Client: The target is a DUF1918 domain-containing protein from Actinomycetota.

Target sequence: MTAQVGDKIIVESERAGQPGREGEVEEVVHDDPPRYRVRWTDGRTTIFAPTAGVARIEPKKRKKAKTAS

Starting minibinder sequence: SSMLVRIIIAIRELFDGIKDNEKLQIVILDGIDILLKLAKSKDSKALLRKKRYIFRQIRNANISEKNRKDLIIEIDKAKNYVYRKYAQ

Structure prediction before any mutation:
Amino acid sequence: MTAQVGDKIIVESERAGQPGREGEVEEVVHDDPPRYRVRWTDGRTTIFAPTAGVARIEPKKRKKAKTAS
Amino acid sequence: SSMLVRIIIAIRELFDGIKDNEKLQIVILDGIDILLKLAKSKDSKALLRKKRYIFRQIRNANISEKNRKDLIIEIDKAKNYVYRKYAQ
Repeated sequence: MTAQVGDKIIVESERAGQPGREGEVEEVVHDDPPRYRVRWTDGRTTIFAPTAGVARIEPKKRKKAKTAS
Repeated sequence: SSMLVRIIIAIRELFDGIKDNEKLQIVILDGIDILLKLAKSKDSKALLRKKRYIFRQIRNANISEKNRKDLIIEIDKAKNYVYRKYAQ
């Protein structure tokens, strides 16, 4: 699981019926192991690590190389 | 599985209280990755040593006492869960 600047991070809530936490990747701090600075929708910024089953990444809509389309 | 995921999420939520100390956040995340690896190898001595290393980093960090205590509690929960599940 890898992310780029601008991708959305979605973390599930621990509480049933509560919305999860959403944020946007602001910076890739480390590539290996992956560590991202994420700005959450509540205005806070923290370091995030993708761990299987904990979160998912929604890639920012981005165009592939235009010569390939 | 779902219990470990809940513990990891709780630890990350505590990062809001130490947002100004990204180095400690990275140390904790790196430490959790290693705890998971050591638990799968059933090396209980190494798992305990790694937990103690993480605790030392938290104790020495310039953070509030509330944040320090909360972090120690959640990481200890993670170690105990992983130990019970994998290193019996």

Consultant: All structures and shifts in binding described here are computed predictions, with no measurement to confirm them.

Client: What does R12→K in the binder's first helix do?

Consultant: The modelled interface stays about the same, so the starting design remains the running best. Lysine keeps arginine's hydrogen bond to the backbone of target A49 and trades contact with target F48 for a hydrogen bond to target T51. Binder I8 also loses touch with target V54. The gain and losses appear to cancel.

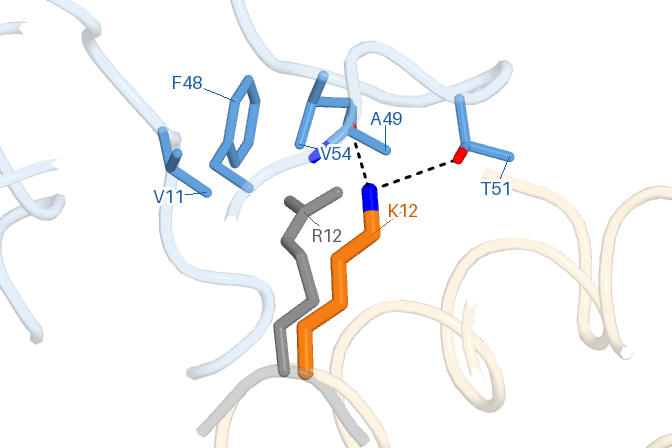
R12→K, with the old side chain in gray, the new one in orange, and target residues including F48, A49 and T51 in blue. Each close-up shows one of several predicted models, with close polar atoms joined by dashes; some don't hold up in repeat predictions, and the text doesn't count them.

Client: How about I9→R, R12→Y and L29→D together?

Consultant: The modelled interface deteriorates sharply, and the mutant is dropped. In the running best, binder I9 rests against target V11 and E14, R12 against target F48, and L29 against target R35, I47 and A49. The mutant cannot be placed reliably, so its contacts are unknown. Putting charges at two hydrophobic contact positions may be costly, but no single change can be blamed.

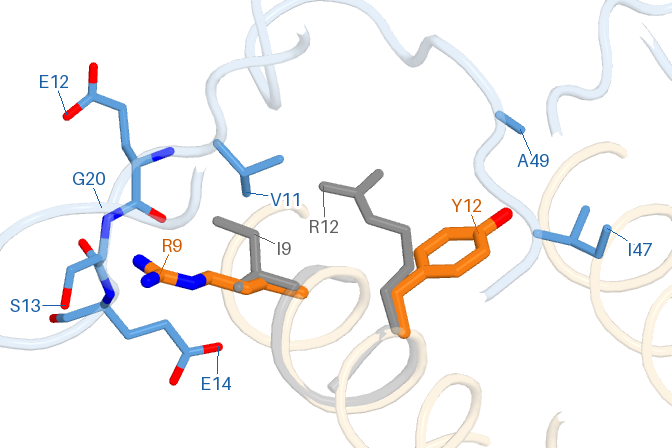
I9→R and R12→Y, laid onto the earlier design's pose near target V11, E14, I47 and A49.

Client: And R12→Q on its own?

Consultant: This improves the modelled interface greatly and becomes the running best. Glutamine keeps both the contact with target F48 and the hydrogen bond to the backbone of target A49, while binder I9 loses contact with target E14. Those contacts do not explain the gain. Since lysine does no better than arginine, I infer that this spot prefers a neutral hydrogen-bonding group to a long, positive side chain.

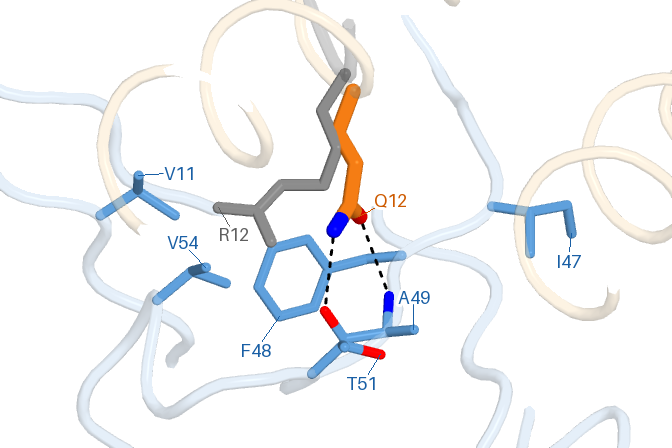
R12→Q beside target I47, F48, A49 and T51.

Client: With Q12 in place, what happens with F15→A?

Consultant: There is a large deterioration in the modelled interface, so F15 stays. Its ring lies against T46 on a target strand, and cutting it back to a methyl group leaves no dependable binding arrangement. The ring's broad surface probably helps seat the first helix on that strand.

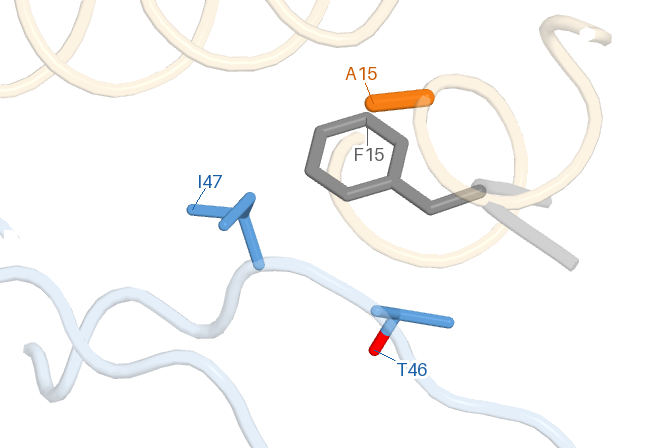
F15→A next to target T46 and I47.

Client: What about combining I8→V, F15→S and E22→L?

Consultant: The modelled interface deteriorates severely, and none of these is kept. Binder I8 ordinarily touches target V54, F15 covers target T46, and E22 lies against target I47 while forming a salt bridge with target R37. How the mutant would sit is uncertain. Losing the ring might suffice, given the alanine result, but the shorter side chain at 8 and the missing charge at 22 could contribute.

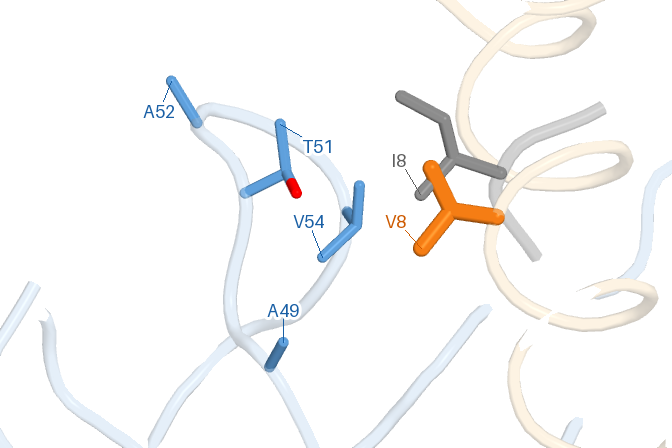
I8→V near target A49, T51, A52 and V54.

Client: How does the mutant with I9→Q, G17→E and I26→D fare?

Consultant: Its modelled interface deteriorates greatly, leaving the running best as it is. Beforehand, binder I9 meets target V11 and V54, I26 meets target I47, and G17 has no consistent partner. No trustworthy placement emerges afterwards. Polar replacements for the isoleucines plausibly suit those hydrophobic partners poorly, although their effects cannot be separated from that of G17→E.

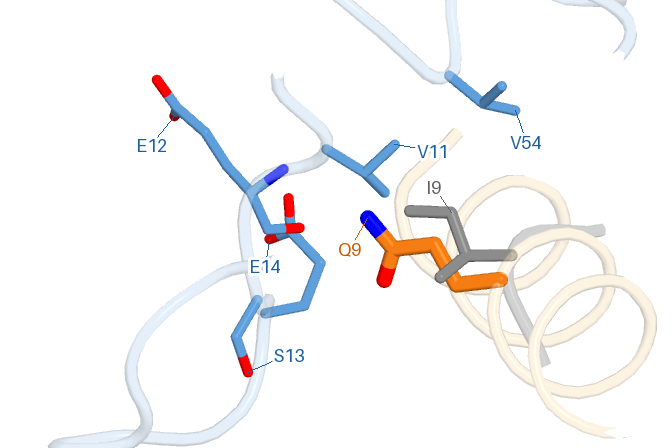
I9→Q, superimposed on the earlier design's pose by target V11, E14 and V54.

Client: What does I26→F do in the second helix?

Consultant: It leaves the modelled interface essentially unchanged, and I26 stays. Phenylalanine keeps the contact with target I47 and extends to target V29 and R35. There seems to be room for a ring, but touching more of the target brings no clear advantage.

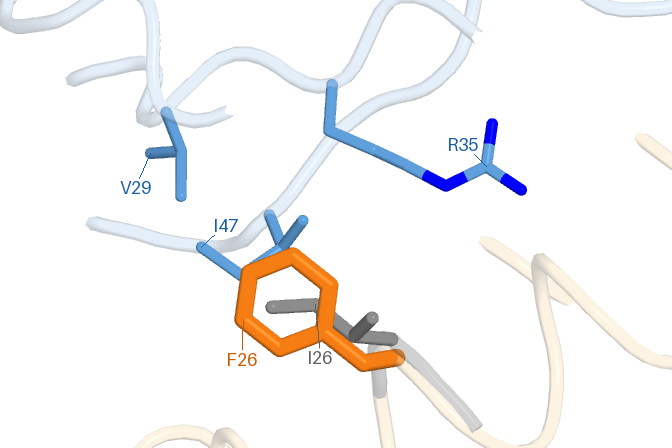
I26→F with target V29, R35 and I47.

Client: And R6→H, back in the first helix?

Consultant: The modelled interface holds level, so the change is not adopted. Both side chains lie against target E14, and histidine adds a hydrogen bond to it. Binder V5 also picks up target G53, and binder I8 picks up target T51. These additions may only offset the loss of arginine's positive charge near a glutamate.

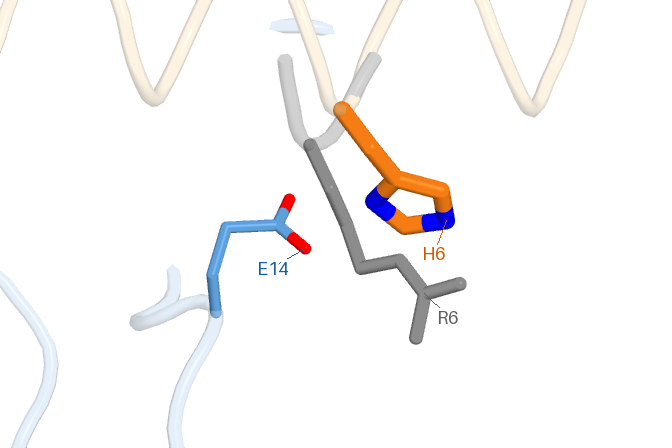
R6→H beside target E14.

Client: What about S1→E, at the binder's amino terminus?

Consultant: The modelled interface deteriorates, and serine is retained. The backbone of S1 makes a hydrogen bond to target E14, whereas the new glutamate finds no lasting partner. Contact between binder I8 and target V54 goes too. Repulsion between the glutamates could be shifting this end of the binder.

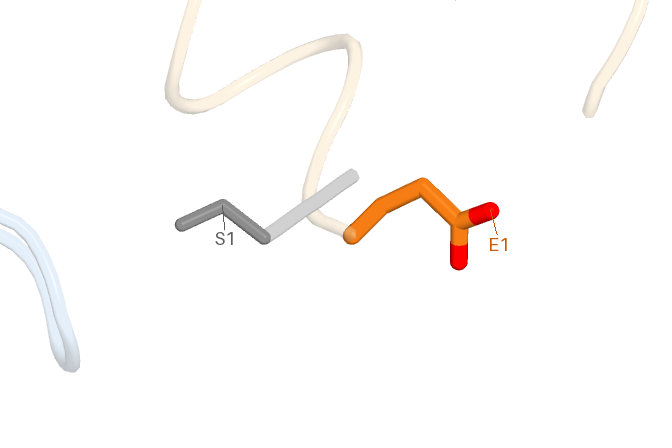
S1→E, with the old binder laid onto the new pose and no target residue near enough to draw.

Client: What comes of D30→E in the second helix?

Consultant: It makes the modelled interface deteriorate, so D30 stays. Glutamate preserves the salt bridge with target R35 and also rests against that residue, but the backbone of binder L29 loses its hydrogen bond to the same arginine. The extra methylene may hold R35 in a less suitable position.

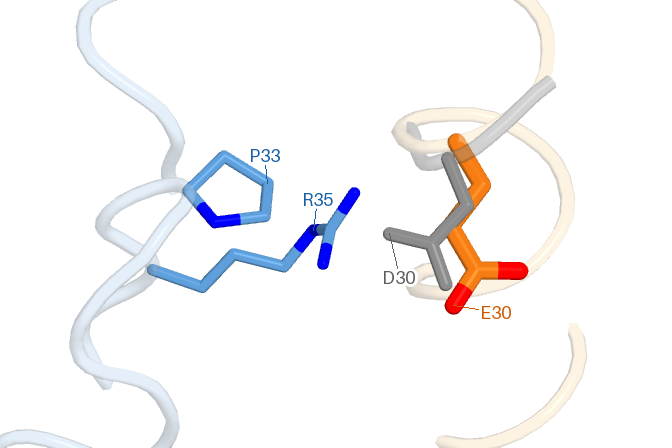
D30→E near target P33 and R35.

Client: And D30→Q at the same position?

Consultant: Here the modelled interface deteriorates steeply, and the mutant is discarded. Glutamine only grazes target R35, with no salt bridge. The hydrogen bond from the binder's L29 backbone to R35 disappears, as does binder I8's contact with target V54, although binder E22 gains contact with target R37. Taken with the glutamate result, this suggests that both negative charge and short reach matter at 30.

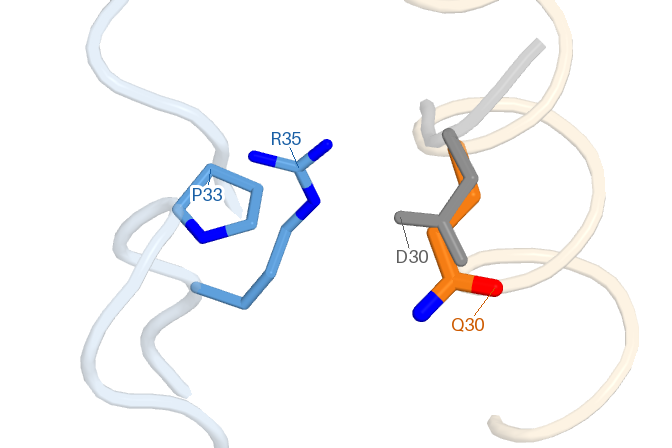
D30→Q near target P33 and R35.

Client: What is the effect of E13→R in the first helix?

Consultant: The modelled interface improves, and R13 joins Q12 in the running best. Glutamate hardly reaches target R21, whereas arginine lies against it, and binder I9 regains contact with target E14. Neighboring positive charges would ordinarily repel, but arginines can stack their flat ends together. The closer fit may outweigh the repulsion here.

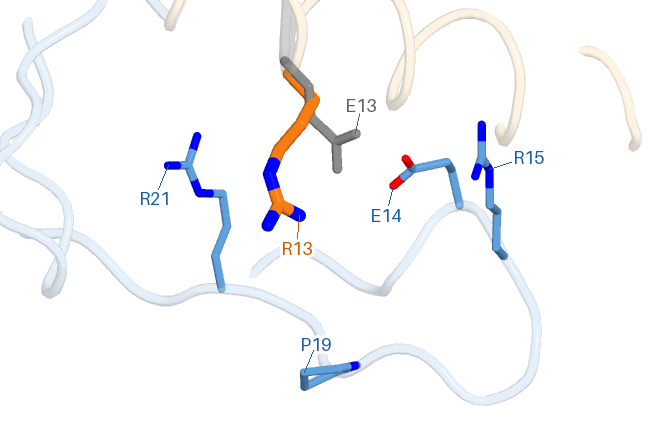
E13→R among target E14, R15, P19 and R21.

Client: How does I26→F fare with R13 present?

Consultant: There is no appreciable shift in the modelled interface, and isoleucine is kept. The ring again adds target V29 and R35 to the existing contact with target I47. Binder D16 also gains a salt bridge with target R44, without evident overall benefit.

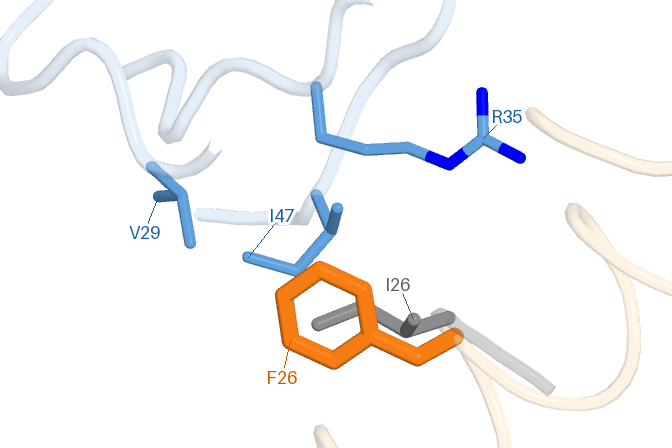
I26→F in the R13 design, with target V29, R35 and I47.

Client: What about K66→N in the fourth helix?

Consultant: The modelled interface is much as before, so the running best stands. Neither lysine nor asparagine makes sustained contact with the target, which fits a position with little part in recognition.

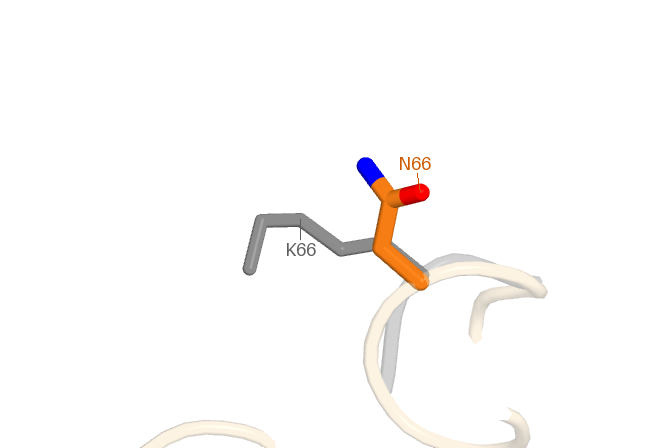
K66→N, with no target residue close enough to be shown.

Client: And I8→L?

Consultant: This makes little difference to the modelled interface and is not carried forward. Leucine touches target V54 just as isoleucine does, and a salt bridge appears between binder D16 and target R44. Position 8 seems to accept either branching pattern in a hydrophobic side chain of this size.

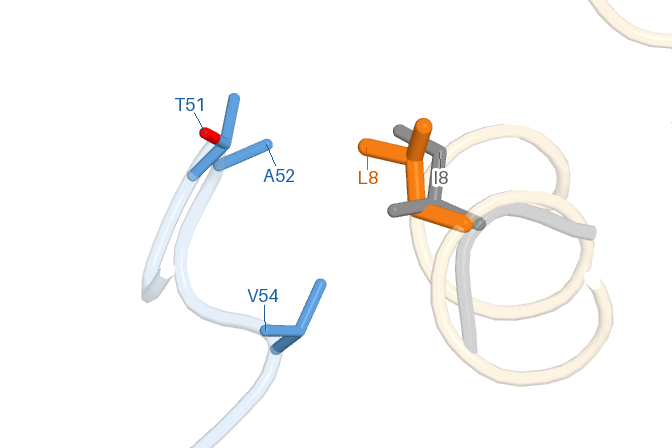
I8→L beside target T51, A52 and V54.

Client: What happens when A10→R, K19→A and L29→V come together?

Consultant: The modelled interface improves, and all three enter the running best. Binder R10 keeps alanine's contact with target E14, though its charge comes close to target R15. Position 19, in a loop, only brushes target T45 and T46 either way. Binder V29 gives up leucine's contact with target I47 but still meets target R35 and A49, and its backbone still hydrogen-bonds to R35.

Elsewhere, binder Q12 now rests against target A49, and binder I26 against target R35. The smaller valine might let the helices settle closer, or R10 might benefit from the nearby glutamate, but the credit belongs to the combination.

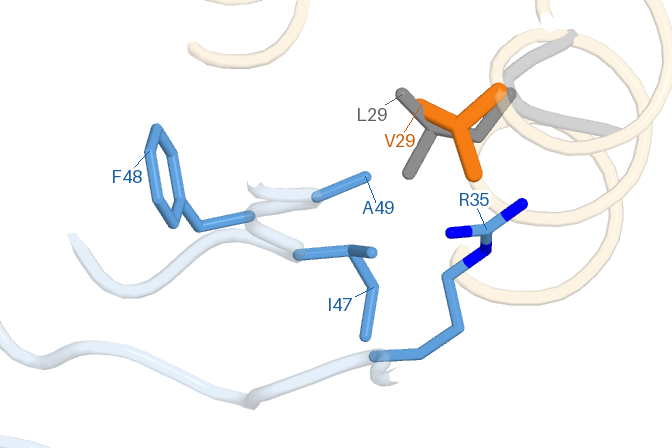
L29→V with target R35, I47, F48 and A49.

Client: What does I26→F do in this running best?

Consultant: The modelled interface remains comparable, so I26 stays. Isoleucine already reaches target R35 and I47 here, and the ring adds only target V29. Across these backgrounds, the two hydrophobic side chains look interchangeable.

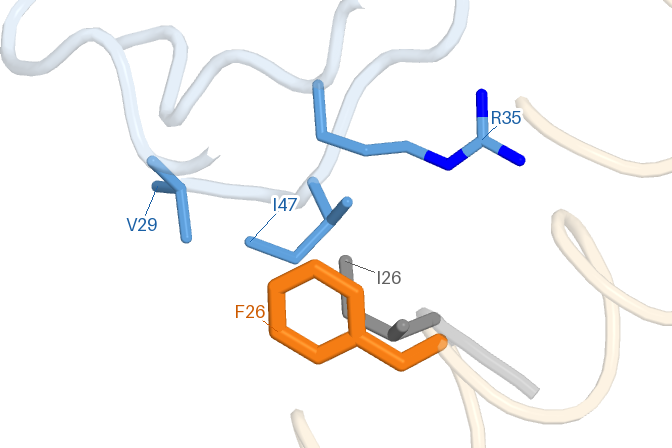
I26→F in the V29 design, alongside the target's V29, R35 and I47.

Client: How about I9→R, R13→D and V29→W?

Consultant: Together they make the modelled interface deteriorate, and the mutant is set aside. Binder R9 retains contact with target V11, E14 and V54 and adds a hydrogen bond to the backbone of target E12. Binder W29 keeps valine's contacts, spreads onto target I47, F48 and T51, and hydrogen-bonds to the I47 backbone.

Against that, binder D13 scarcely meets target R21, where arginine fits closely. Binder Q12 loses both its hydrogen bond and its packing with target A49, and binder I26 parts from target R35. The bulky tryptophan may crowd out its neighbors, though the changes are not separated here.

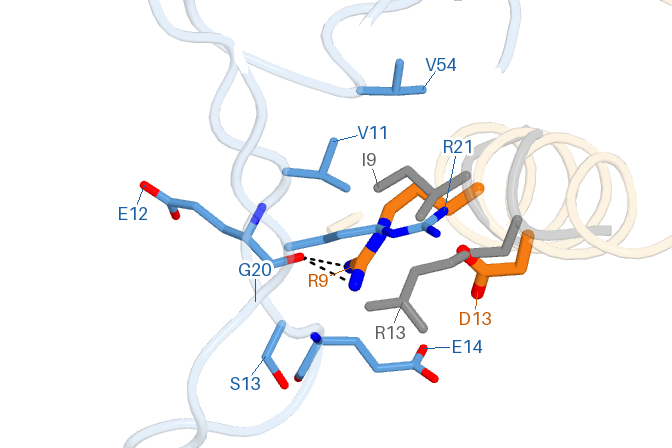
I9→R and R13→D near target V11, E12, E14, R21 and V54.

Client: And the binder change V29→D alone?

Consultant: The modelled interface deteriorates drastically, so valine stays. Valine sits against target R35 and A49, while the aspartate mutant has no reliable placement. Even with an arginine nearby, partly burying a carboxylate probably costs too much. This also makes L29→D a plausible contributor to the earlier result with I9→R and R12→Y.

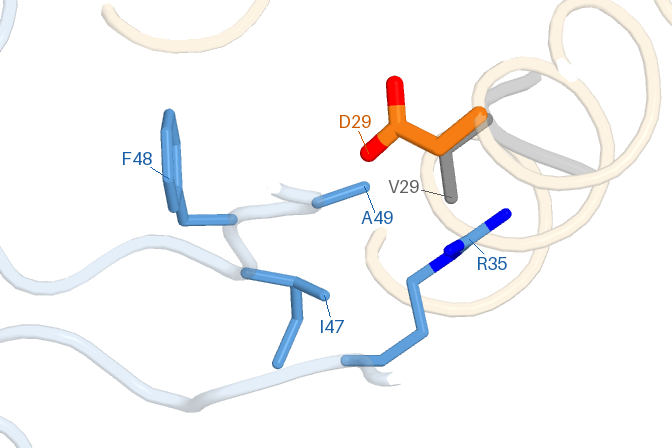
V29→D beside target R35, I47, F48 and A49.

Client: Which design comes out best overall?

Consultant: It is the one carrying A10→R, R12→Q, E13→R, K19→A and L29→V. Its modelled interface is greatly improved over the start and is predicted with confidence.

Final sequence: SSMLVRIIIRIQRLFDGIADNEKLQIVIVDGIDILLKLAKSKDSKALLRKKRYIFRQIRNANISEKNRKDLIIEIDKAKNYVYRKYAQ

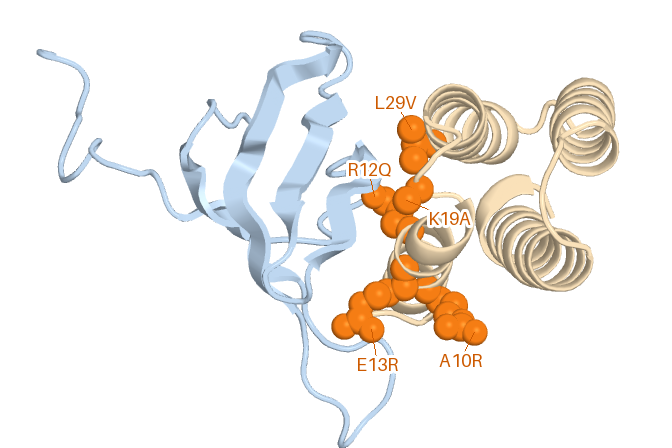
The whole final complex, with the target pale blue, the binder pale orange, and side chains that differ from the start as orange spheres.

Client: What does this target want from a binder?

Consultant: In the first helix, the predictions favor neutral glutamine at 12, lying against target F48 and hydrogen-bonding to the backbone of target A49, and phenylalanine at 15 over target T46. Arginine is preferred to glutamate at 13, beside target R21. Hydrophobic binder residues at 5, 8 and 9 cover the patch formed by target V11 and V54, while binder R6 and R10 meet target E14.

In the second helix, they favor a short acid, aspartate, at 30 for target R35, with isoleucine or phenylalanine at 26 and a modest hydrophobic residue such as valine at 29. In the best model, binder D33 also pairs with target R35, E22 pairs with target R37, and Q25 hydrogen-bonds to the backbone of target I47, though no mutant isolates their contributions.

The predictions argue against removing the ring at 15, putting aspartate at 29 or glutamate at 1, and lengthening or neutralizing D30. Polar residues at 9 and 26 and tryptophan at 29 are suspect only from combined changes. Extra contacts alone do not reliably raise predicted affinity, particularly when existing hydrogen bonds to target A49 or R35 are lost.